The target was the YiiD C-terminal domain-containing protein from Xanthomonadales, possibly a single domain of it.

Target sequence: MLRSMPPVTAMALRVEGLEADCLRLSAPLSANLNDKGCAFGGSLSGLMTLACWSLCVVELDLRGQRPDVYVQDSSVRYLAPLFDDLVAEATLMDDTDWDAMAAALATRGRARARLQAVIRLPDGRPAATLEGRFVAIAANAARPDTA

Starting antibody Fv, with heavy (HC) and light (LC) chains each numbered sequentially: VH: QVQLQQSGPGLVKPSGTLSLTCAVSGASISDRGYYSWVRQSPGRGLEWIGGILFIEITIYSPSLKSRVTMSVDQPKNQFSLHLTSVTAADTAVYYCARKDKYVPYWGQGTLVTVSS VL: DIQLTQSPSSLSVSVGDRVTITCRASQAITNNFAWYQQKPGKAPKLLLYAVSNLQSGVPSRFSGSGSGTDFTLTISSLQPEDFATYYCQHYLRSWFFGGGTKVEIK

This is the structural model for those sequences.
Amino acid sequence: MLRSMPPVTAMALRVEGLEADCLRLSAPLSANLNDKGCAFGGSLSGLMTLACWSLCVVELDLRGQRPDVYVQDSSVRYLAPLFDDLVAEATLMDDTDWDAMAAALATRGRARARLQAVIRLPDGRPAATLEGRFVAIAANAARPDTA
Amino acid sequence: QVQLQQSGPGLVKPSGTLSLTCAVSGASISDRGYYSWVRQSPGRGLEWIGGILFIEITIYSPSLKSRVTMSVDQPKNQFSLHLTSVTAADTAVYYCARKDKYVPYWGQGTLVTVSS
Amino acid sequence: DIQLTQSPSSLSVSVGDRVTITCRASQAITNNFAWYQQKPGKAPKLLLYAVSNLQSGVPSRFSGSGSGTDFTLTISSLQPEDFATYYCQHYLRSWFFGGGTKVEIK
């Protein structure tokens, strides 16, 4: 799914996993360099956006929901240059839960969630952060039955 | 009908690697589904080992995470379990499973014995 | 982590009895909850999913209920083929199983 998008292929991103409600994606610095030899800002924001997007897809799929997921808006802060591989960690923000989102999607055909992501320096301080609003819309897939 | 057929050796030496494969028929492993391994022993009952979805998103049991790897072979429509550094405590019946939405389907089970 | 505690761990019953097995979660969980029957030498067989939905081919004497932390499997009139061990499961990111309830025919 992720690897079917040409920009994602160019980033050489890898899925690291899902643990403790946190999705991790990585990408090698060597494929994501800017003109200064550190991480390209577009790759930082792209990887964080993809981590949030992927978390939505995964958490809703686990709850039996398979919507289309879109970014409504996002805000990115670039806090320090990164001279190492990119690792984005995405989580749901505190004012939302996945069960409520899945229920809203099942009953109303759409739901919104606020997500956040961070990419850290080797010492653990943030290199970049993202907050965003994501919209899940029930796929317009006809059911086999007409009930 | 989705069917799960397990394969792999039933005997593994201590400190070796347990390797099992689950062949999926009646569905493409590239379609949505949560593919999981569960084991059962008299001392621990049913124990979830880990799962993989979207062919690459892995979630492992915390107690086994350091020793377990799961993978998908898309051309063969199979998923696999590797558990390293095994001991007698890893002797169990191993099941593969597939969950589509709410309903898990189980493989036939494979007894794996860890013995010299 | 979520812990599922089944009670009782075993029971002896007669054909025709109403059997109730409970499963308590250590924290509130959603409807991602199932019950299984397992006979010796066999894989677990799904009875109920999403708390109360009867799996195809499962007799209607099996029913499930509950929410939050407390879930119940009921067998309305026990049959000879129902002696087995029964397990509850919560299935989301991680899968958690109860310790089992062995139902023995008296």

All structures and effects described here were computed, and none was measured by experiment.

The first variant carried LC R93H, in CDR-L3. The arginine had packed against the target's Leu18, Glu59 and Leu62 and formed salt bridges with Asp21 and Glu59, but lay near the target's Arg63. The variant was predicted to bind more tightly and became the reference. Histidine kept the packing and hydrogen-bonded to Glu59, so relief of the repulsion from Arg63 probably outweighed the lost salt bridges.

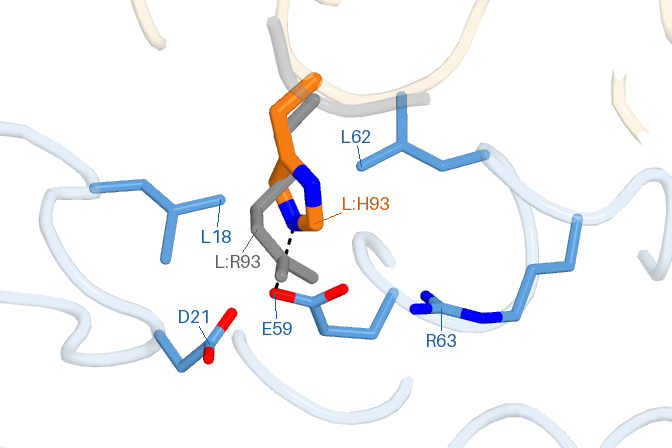
LC R93H beside target Asp21, Glu59 and Arg63, with the old side chain gray, the new one orange and target residues blue. Only one of the repeated predictions is pictured each time, with dashes for its possible hydrogen bonds; the text follows the consensus of the predictions, so the two can differ.

Next came HC Y34F, F54R and I55Y with LC N32D. HC Tyr34 had touched target Leu62, HC Phe54 had covered Met1, Val57 and Asp61, and HC Ile55 had met Val58, while LC Asn32 grazed Leu62 and Arg63. Predicted binding was weaker. The pose shifted, HC Arg54 paired with Asp61 but approached the like-charged Arg66, and the salt bridges from HC Arg32 and Asp100 disappeared. New packing by HC Tyr55 apparently did not compensate.

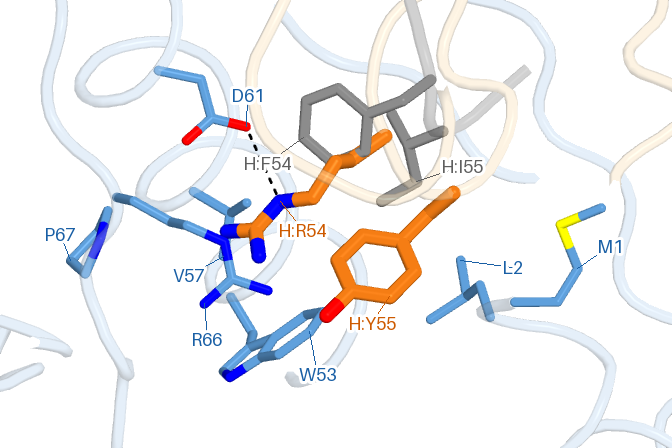
HC I55Y and F54R near target Met1, Trp53, Val57, Asp61 and Arg66.

HC R32P replaced a CDR-H1 arginine that bridged to target Asp61 and leaned on Met1 and Arg66. Predicted binding was essentially unchanged, and the reference stayed. Proline touched only Arg66. Losing the salt bridge may have been balanced by removing a positive charge from beside Arg66.

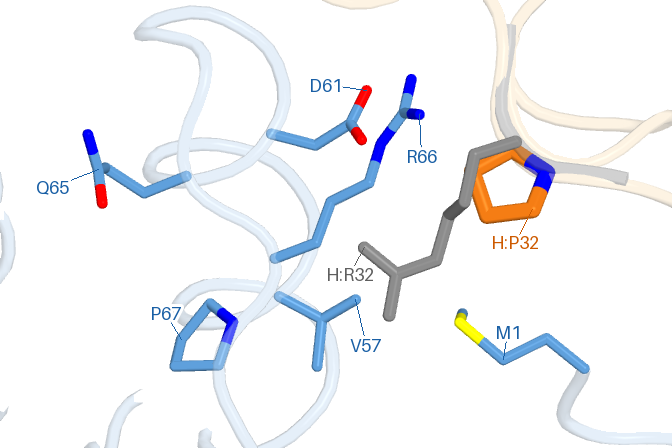
HC R32P near target Met1, Asp61 and Arg66.

Another variant combined HC R32Y and E56W with LC L92E and H93F. Besides HC Arg32 and LC His93, it replaced HC Glu56, which paired with target Arg3 and touched Val15, and LC Leu92, which rested on Leu62 and Arg63. It was predicted to bind far more weakly. No reliable pose emerged, so the cause remained open, although a glutamate would be expected to suit Leu62 poorly.

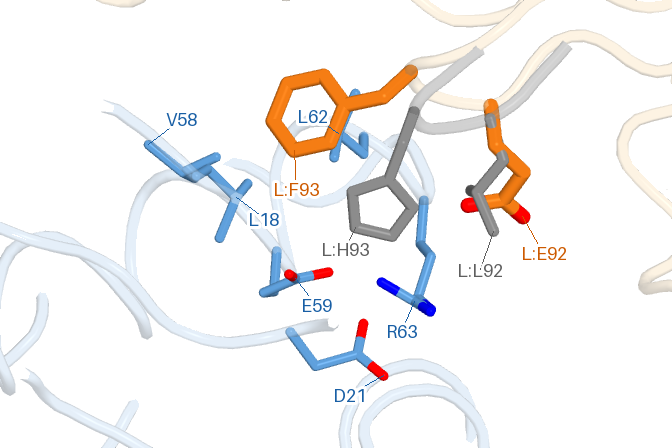
LC H93F and L92E, laid onto the reference's pose, near target Leu18, Glu59, Leu62 and Arg63.

HC R32K, G33N and I59P altered the partner of target Asp61, a glycine that brushed Arg66 and an isoleucine at the edge of Leu18. Much weaker binding was predicted. HC Lys32 touched only Met1, HC Asn33 hydrogen-bonded to Arg66, and HC Pro59 made no lasting contact. These changes hardly explained so large a loss; the proline may have strained the backbone.

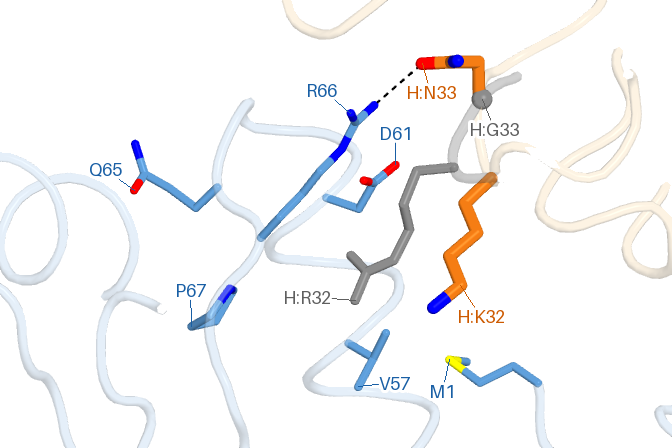
HC R32K and G33N near target Met1, Asp61 and Arg66.

HC R32G and K99R were then joined with LC H93Y. HC Arg32 had reached target Asp61, HC Lys99 had hydrogen-bonded to the backbone of Leu62, and LC His93 to Glu59. This variant was predicted to bind far more weakly and could not be placed with confidence. Larger side chains may have crowded Leu62, but no contacts were available to test that idea.

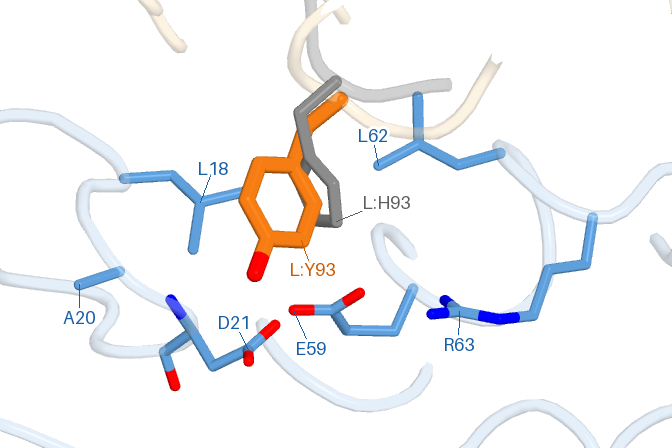
LC H93Y near target Leu18, Glu59, Leu62 and Arg63.

LC N32V, on its own, replaced the asparagine that skimmed target Leu62 and Arg63. The prediction was about level with the reference, which was retained. Valine packed against Arg63, a contact that seemed to add little.

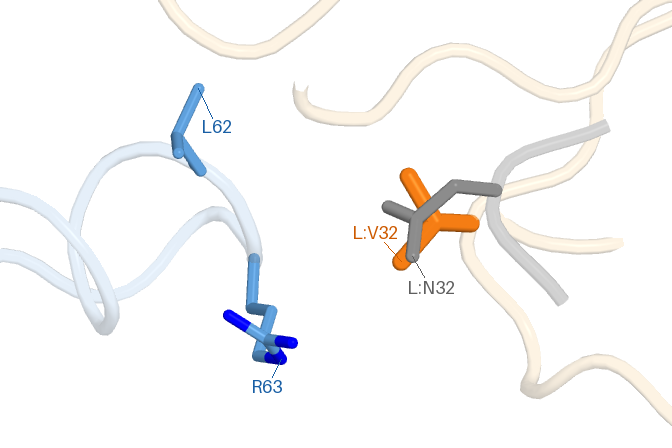
LC N32V beside target Leu62 and Arg63.

HC Y102N removed a CDR-H3 ring that lay against target Gly64. The variant was predicted to bind about as tightly and was not adopted. Asparagine scarcely reached Gly64, suggesting that the ring contributed little.

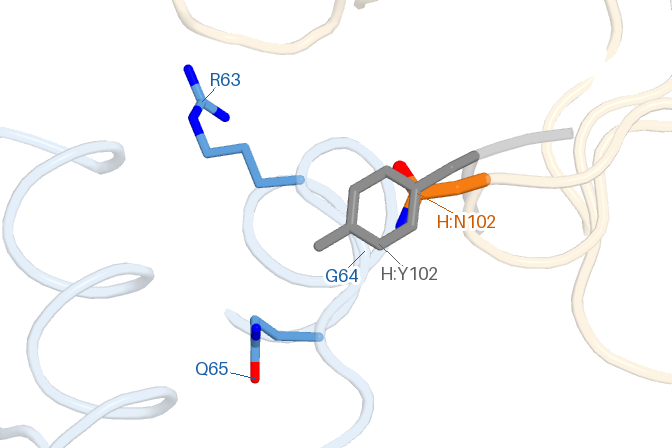
HC Y102N beside target Arg63, Gly64 and Gln65.

The next swaps were HC F54Y, I55T and K101L with LC N53S. HC Phe54 and Ile55 had covered target Met1, Val57, Val58 and Asp61, HC Lys101 had rested on Arg66, and LC Asn53 had no stable contact. Binding was predicted to weaken. HC Tyr54 hydrogen-bonded to Asp61 but gave up its packing, HC Thr55 made only glancing contact, and HC Leu101 met Gly64. Poorer hydrophobic cover and the loss of HC Asp100's salt bridge to Arg66 were plausible causes.

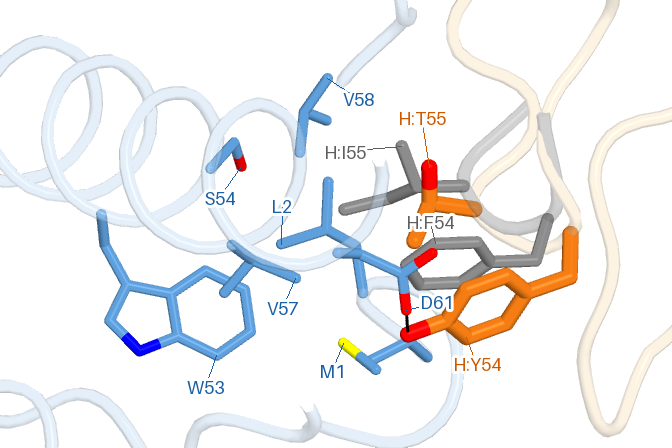
HC F54Y and I55T near target Met1, Val57, Val58 and Asp61.

HC F54V, I57N and K101V revisited HC Phe54 and Lys101 and replaced an isoleucine nestled among target Val15, Leu18, Leu23 and Val58. The result was far weaker predicted binding. HC Asn57 reached only Val15 and Gly17, HC Val54 touched Val58 and Asp61, and HC Val101 touched Gly64. A polar amide in that hydrophobic hollow was a likely cost, though it was never tested alone.

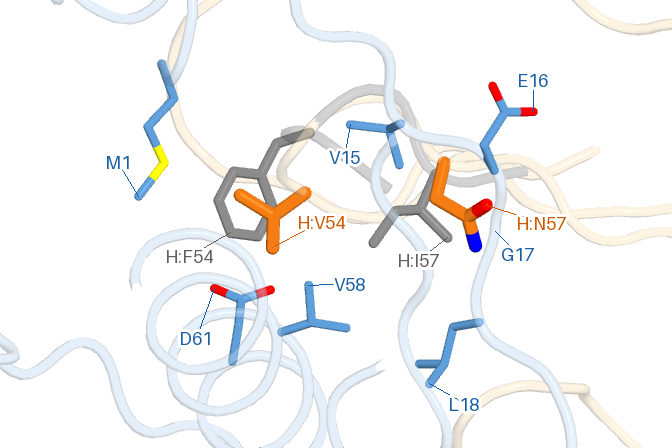
HC I57N and F54V near target Val15, Gly17, Leu18, Val58 and Asp61.

HC R32P, G33A and K101L, all at residues bordering target Arg66, were combined with LC H93R, which removed the histidine bonded to Glu59. The variant was predicted to bind more weakly. HC Pro32 formed a backbone hydrogen bond with Arg66, and HC Leu101 packed against Gly64 and Arg66. LC Arg93 regained its salt bridges but again approached Arg63, the likeliest liability given the first variant.

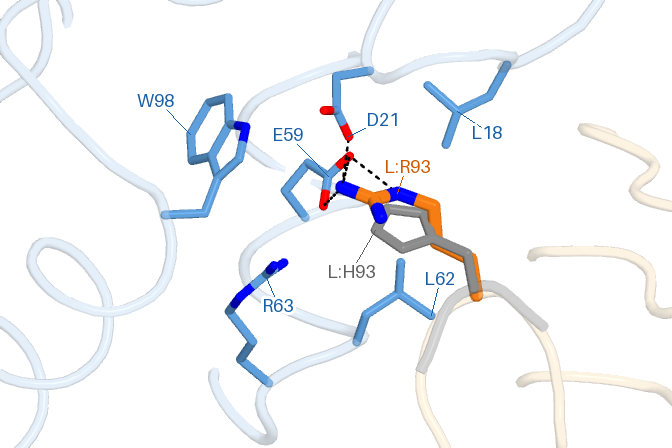
LC H93R near target Asp21, Glu59, Leu62 and Arg63.

HC G33A and K101L, both beside target Arg66, appeared again with LC T30N, at a threonine that touched target Asp99. Tighter binding was predicted, and this became the reference. LC Asn30 added a hydrogen bond to Asp99, HC Leu101 covered Gly64 and Arg66 without bringing a positive charge, and HC Ala33 made no steady contact. HC Arg32 exchanged its Asp61 salt bridge for a backbone hydrogen bond to Arg66. The leucine and the asparagine could each have helped, but neither was isolated.

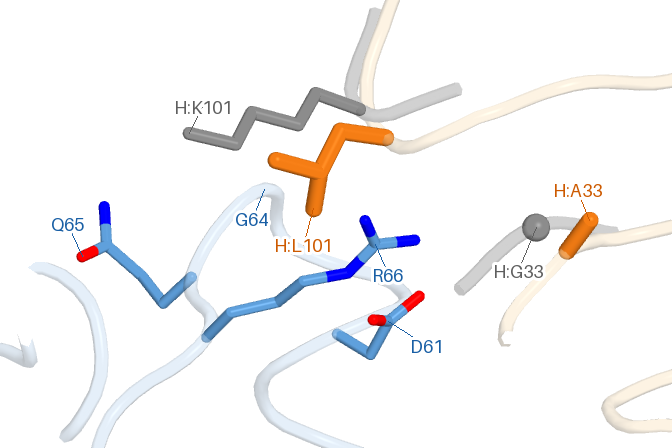
HC K101L and G33A near target Asp61, Gly64 and Arg66.

HC F54L and E56R were tried with LC N32W. In the new reference, HC Phe54 packed against target Met1, Val58 and Asp61, HC Glu56 paired with Arg3, and LC Asn32 hydrogen-bonded to the backbone of Leu62. This variant was predicted to bind much more weakly. HC Leu54 kept only Val58, and HC Arg56 faced Arg3 with a like charge. These costs probably exceeded any benefit from LC Trp32, which touched Arg63 and hydrogen-bonded to Asp99.

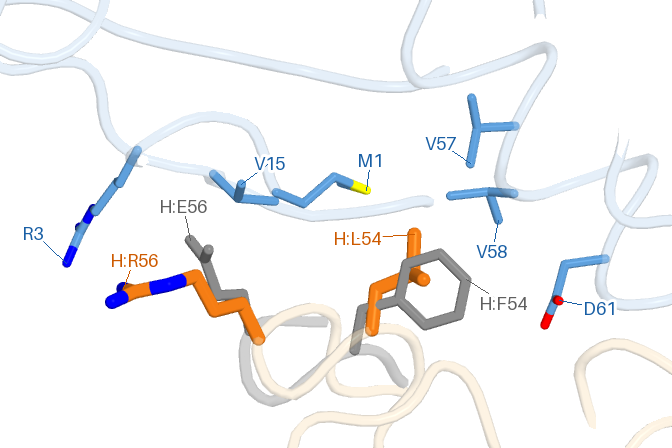
HC F54L and E56R near target Met1, Arg3, Val15, Val58 and Asp61.

HC Y35D, E56G and P104V came with LC N32V. HC Tyr35 and Pro104 had no lasting target contact, whereas HC Glu56 held target Arg3 and LC Asn32 held the Leu62 backbone. The variant was predicted to bind more tightly and became the reference. The Arg3 salt bridge was gone, but HC Phe54 regained Val57 and HC Ile55 gained Met1 and Leu2, perhaps because glycine let CDR-H2 settle closer. LC Val32 packed against Arg63, as it had earlier without benefit. HC Asp35 and Val104 stayed clear of the target, though indirect effects were possible.

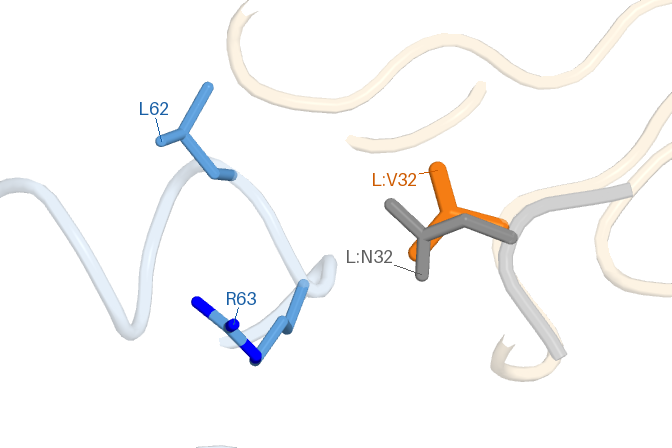
LC N32V beside target Leu62 and Arg63.

HC F54N, I55Y and L101Y changed the pair spanning target Met1, Leu2, Val15, Val57, Val58 and Asp61, and the leucine on Gly64 and Arg66. Weaker binding was predicted. HC Asn54 only skimmed the surface, HC Tyr55 packed against Leu2, Val57 and Val58, and HC Tyr101 kept only Arg66. Reduced hydrophobic cover again offered an explanation.

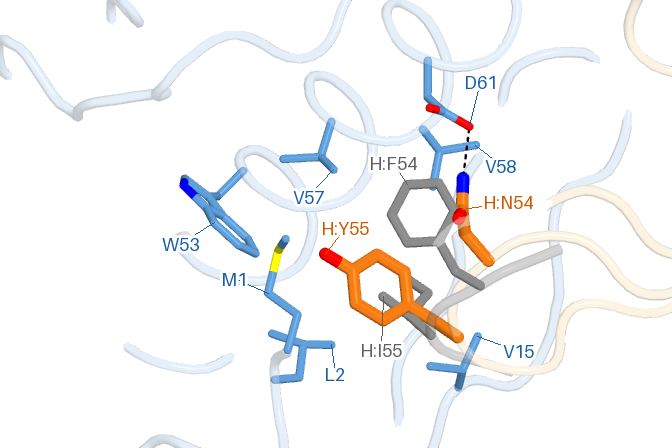
HC I55Y and F54N near target Met1, Leu2, Val57, Val58 and Asp61.

The best design thus carried HC G33A, Y35D, E56G, K101L and P104V with LC T30N, N32V and R93H. It had a confidently modelled interface and was predicted to bind far more tightly than the starting antibody.

Final sequence: VH: QVQLQQSGPGLVKPSGTLSLTCAVSGASISDRAYDSWVRQSPGRGLEWIGGILFIGITIYSPSLKSRVTMSVDQPKNQFSLHLTSVTAADTAVYYCARKDLYVVYWGQGTLVTVSS VL: DIQLTQSPSSLSVSVGDRVTITCRASQAINNVFAWYQQKPGKAPKLLLYAVSNLQSGVPSRFSGSGSGTDFTLTISSLQPEDFATYYCQHYLHSWFFGGGTKVEIK

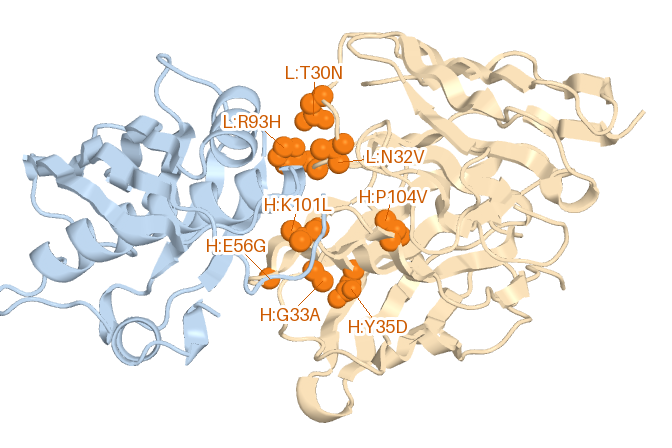
The final complex, with the target pale blue, the binder pale orange and the changed side chains as orange spheres.

The predictions favored hydrophobic cover of the target helix bearing Val57, Val58 and Leu62 and the nearby Met1, Leu2, Leu18 and Leu23. HC Leu53, Phe54, Ile55 and Ile57 supplied much of it, with HC Tyr34 and LC Leu92 on Leu62. Every variant that replaced HC Phe54 was predicted to bind more weakly, although each carried other swaps.

Around this core, the favored design used histidine at LC 93 for target Glu59, asparagine at LC 30 for Asp99, aspartate at HC 100 and leucine at HC 101 for Arg66, and lysine at HC 99 for the Leu62 backbone. The salt bridges to Arg3, Asp21 and Asp61 appeared dispensable. The predictions argued against adding positive charge beside the target's Arg63, and less directly Arg3 and Arg66, and against smaller or polar side chains at HC 54, 55 and 57.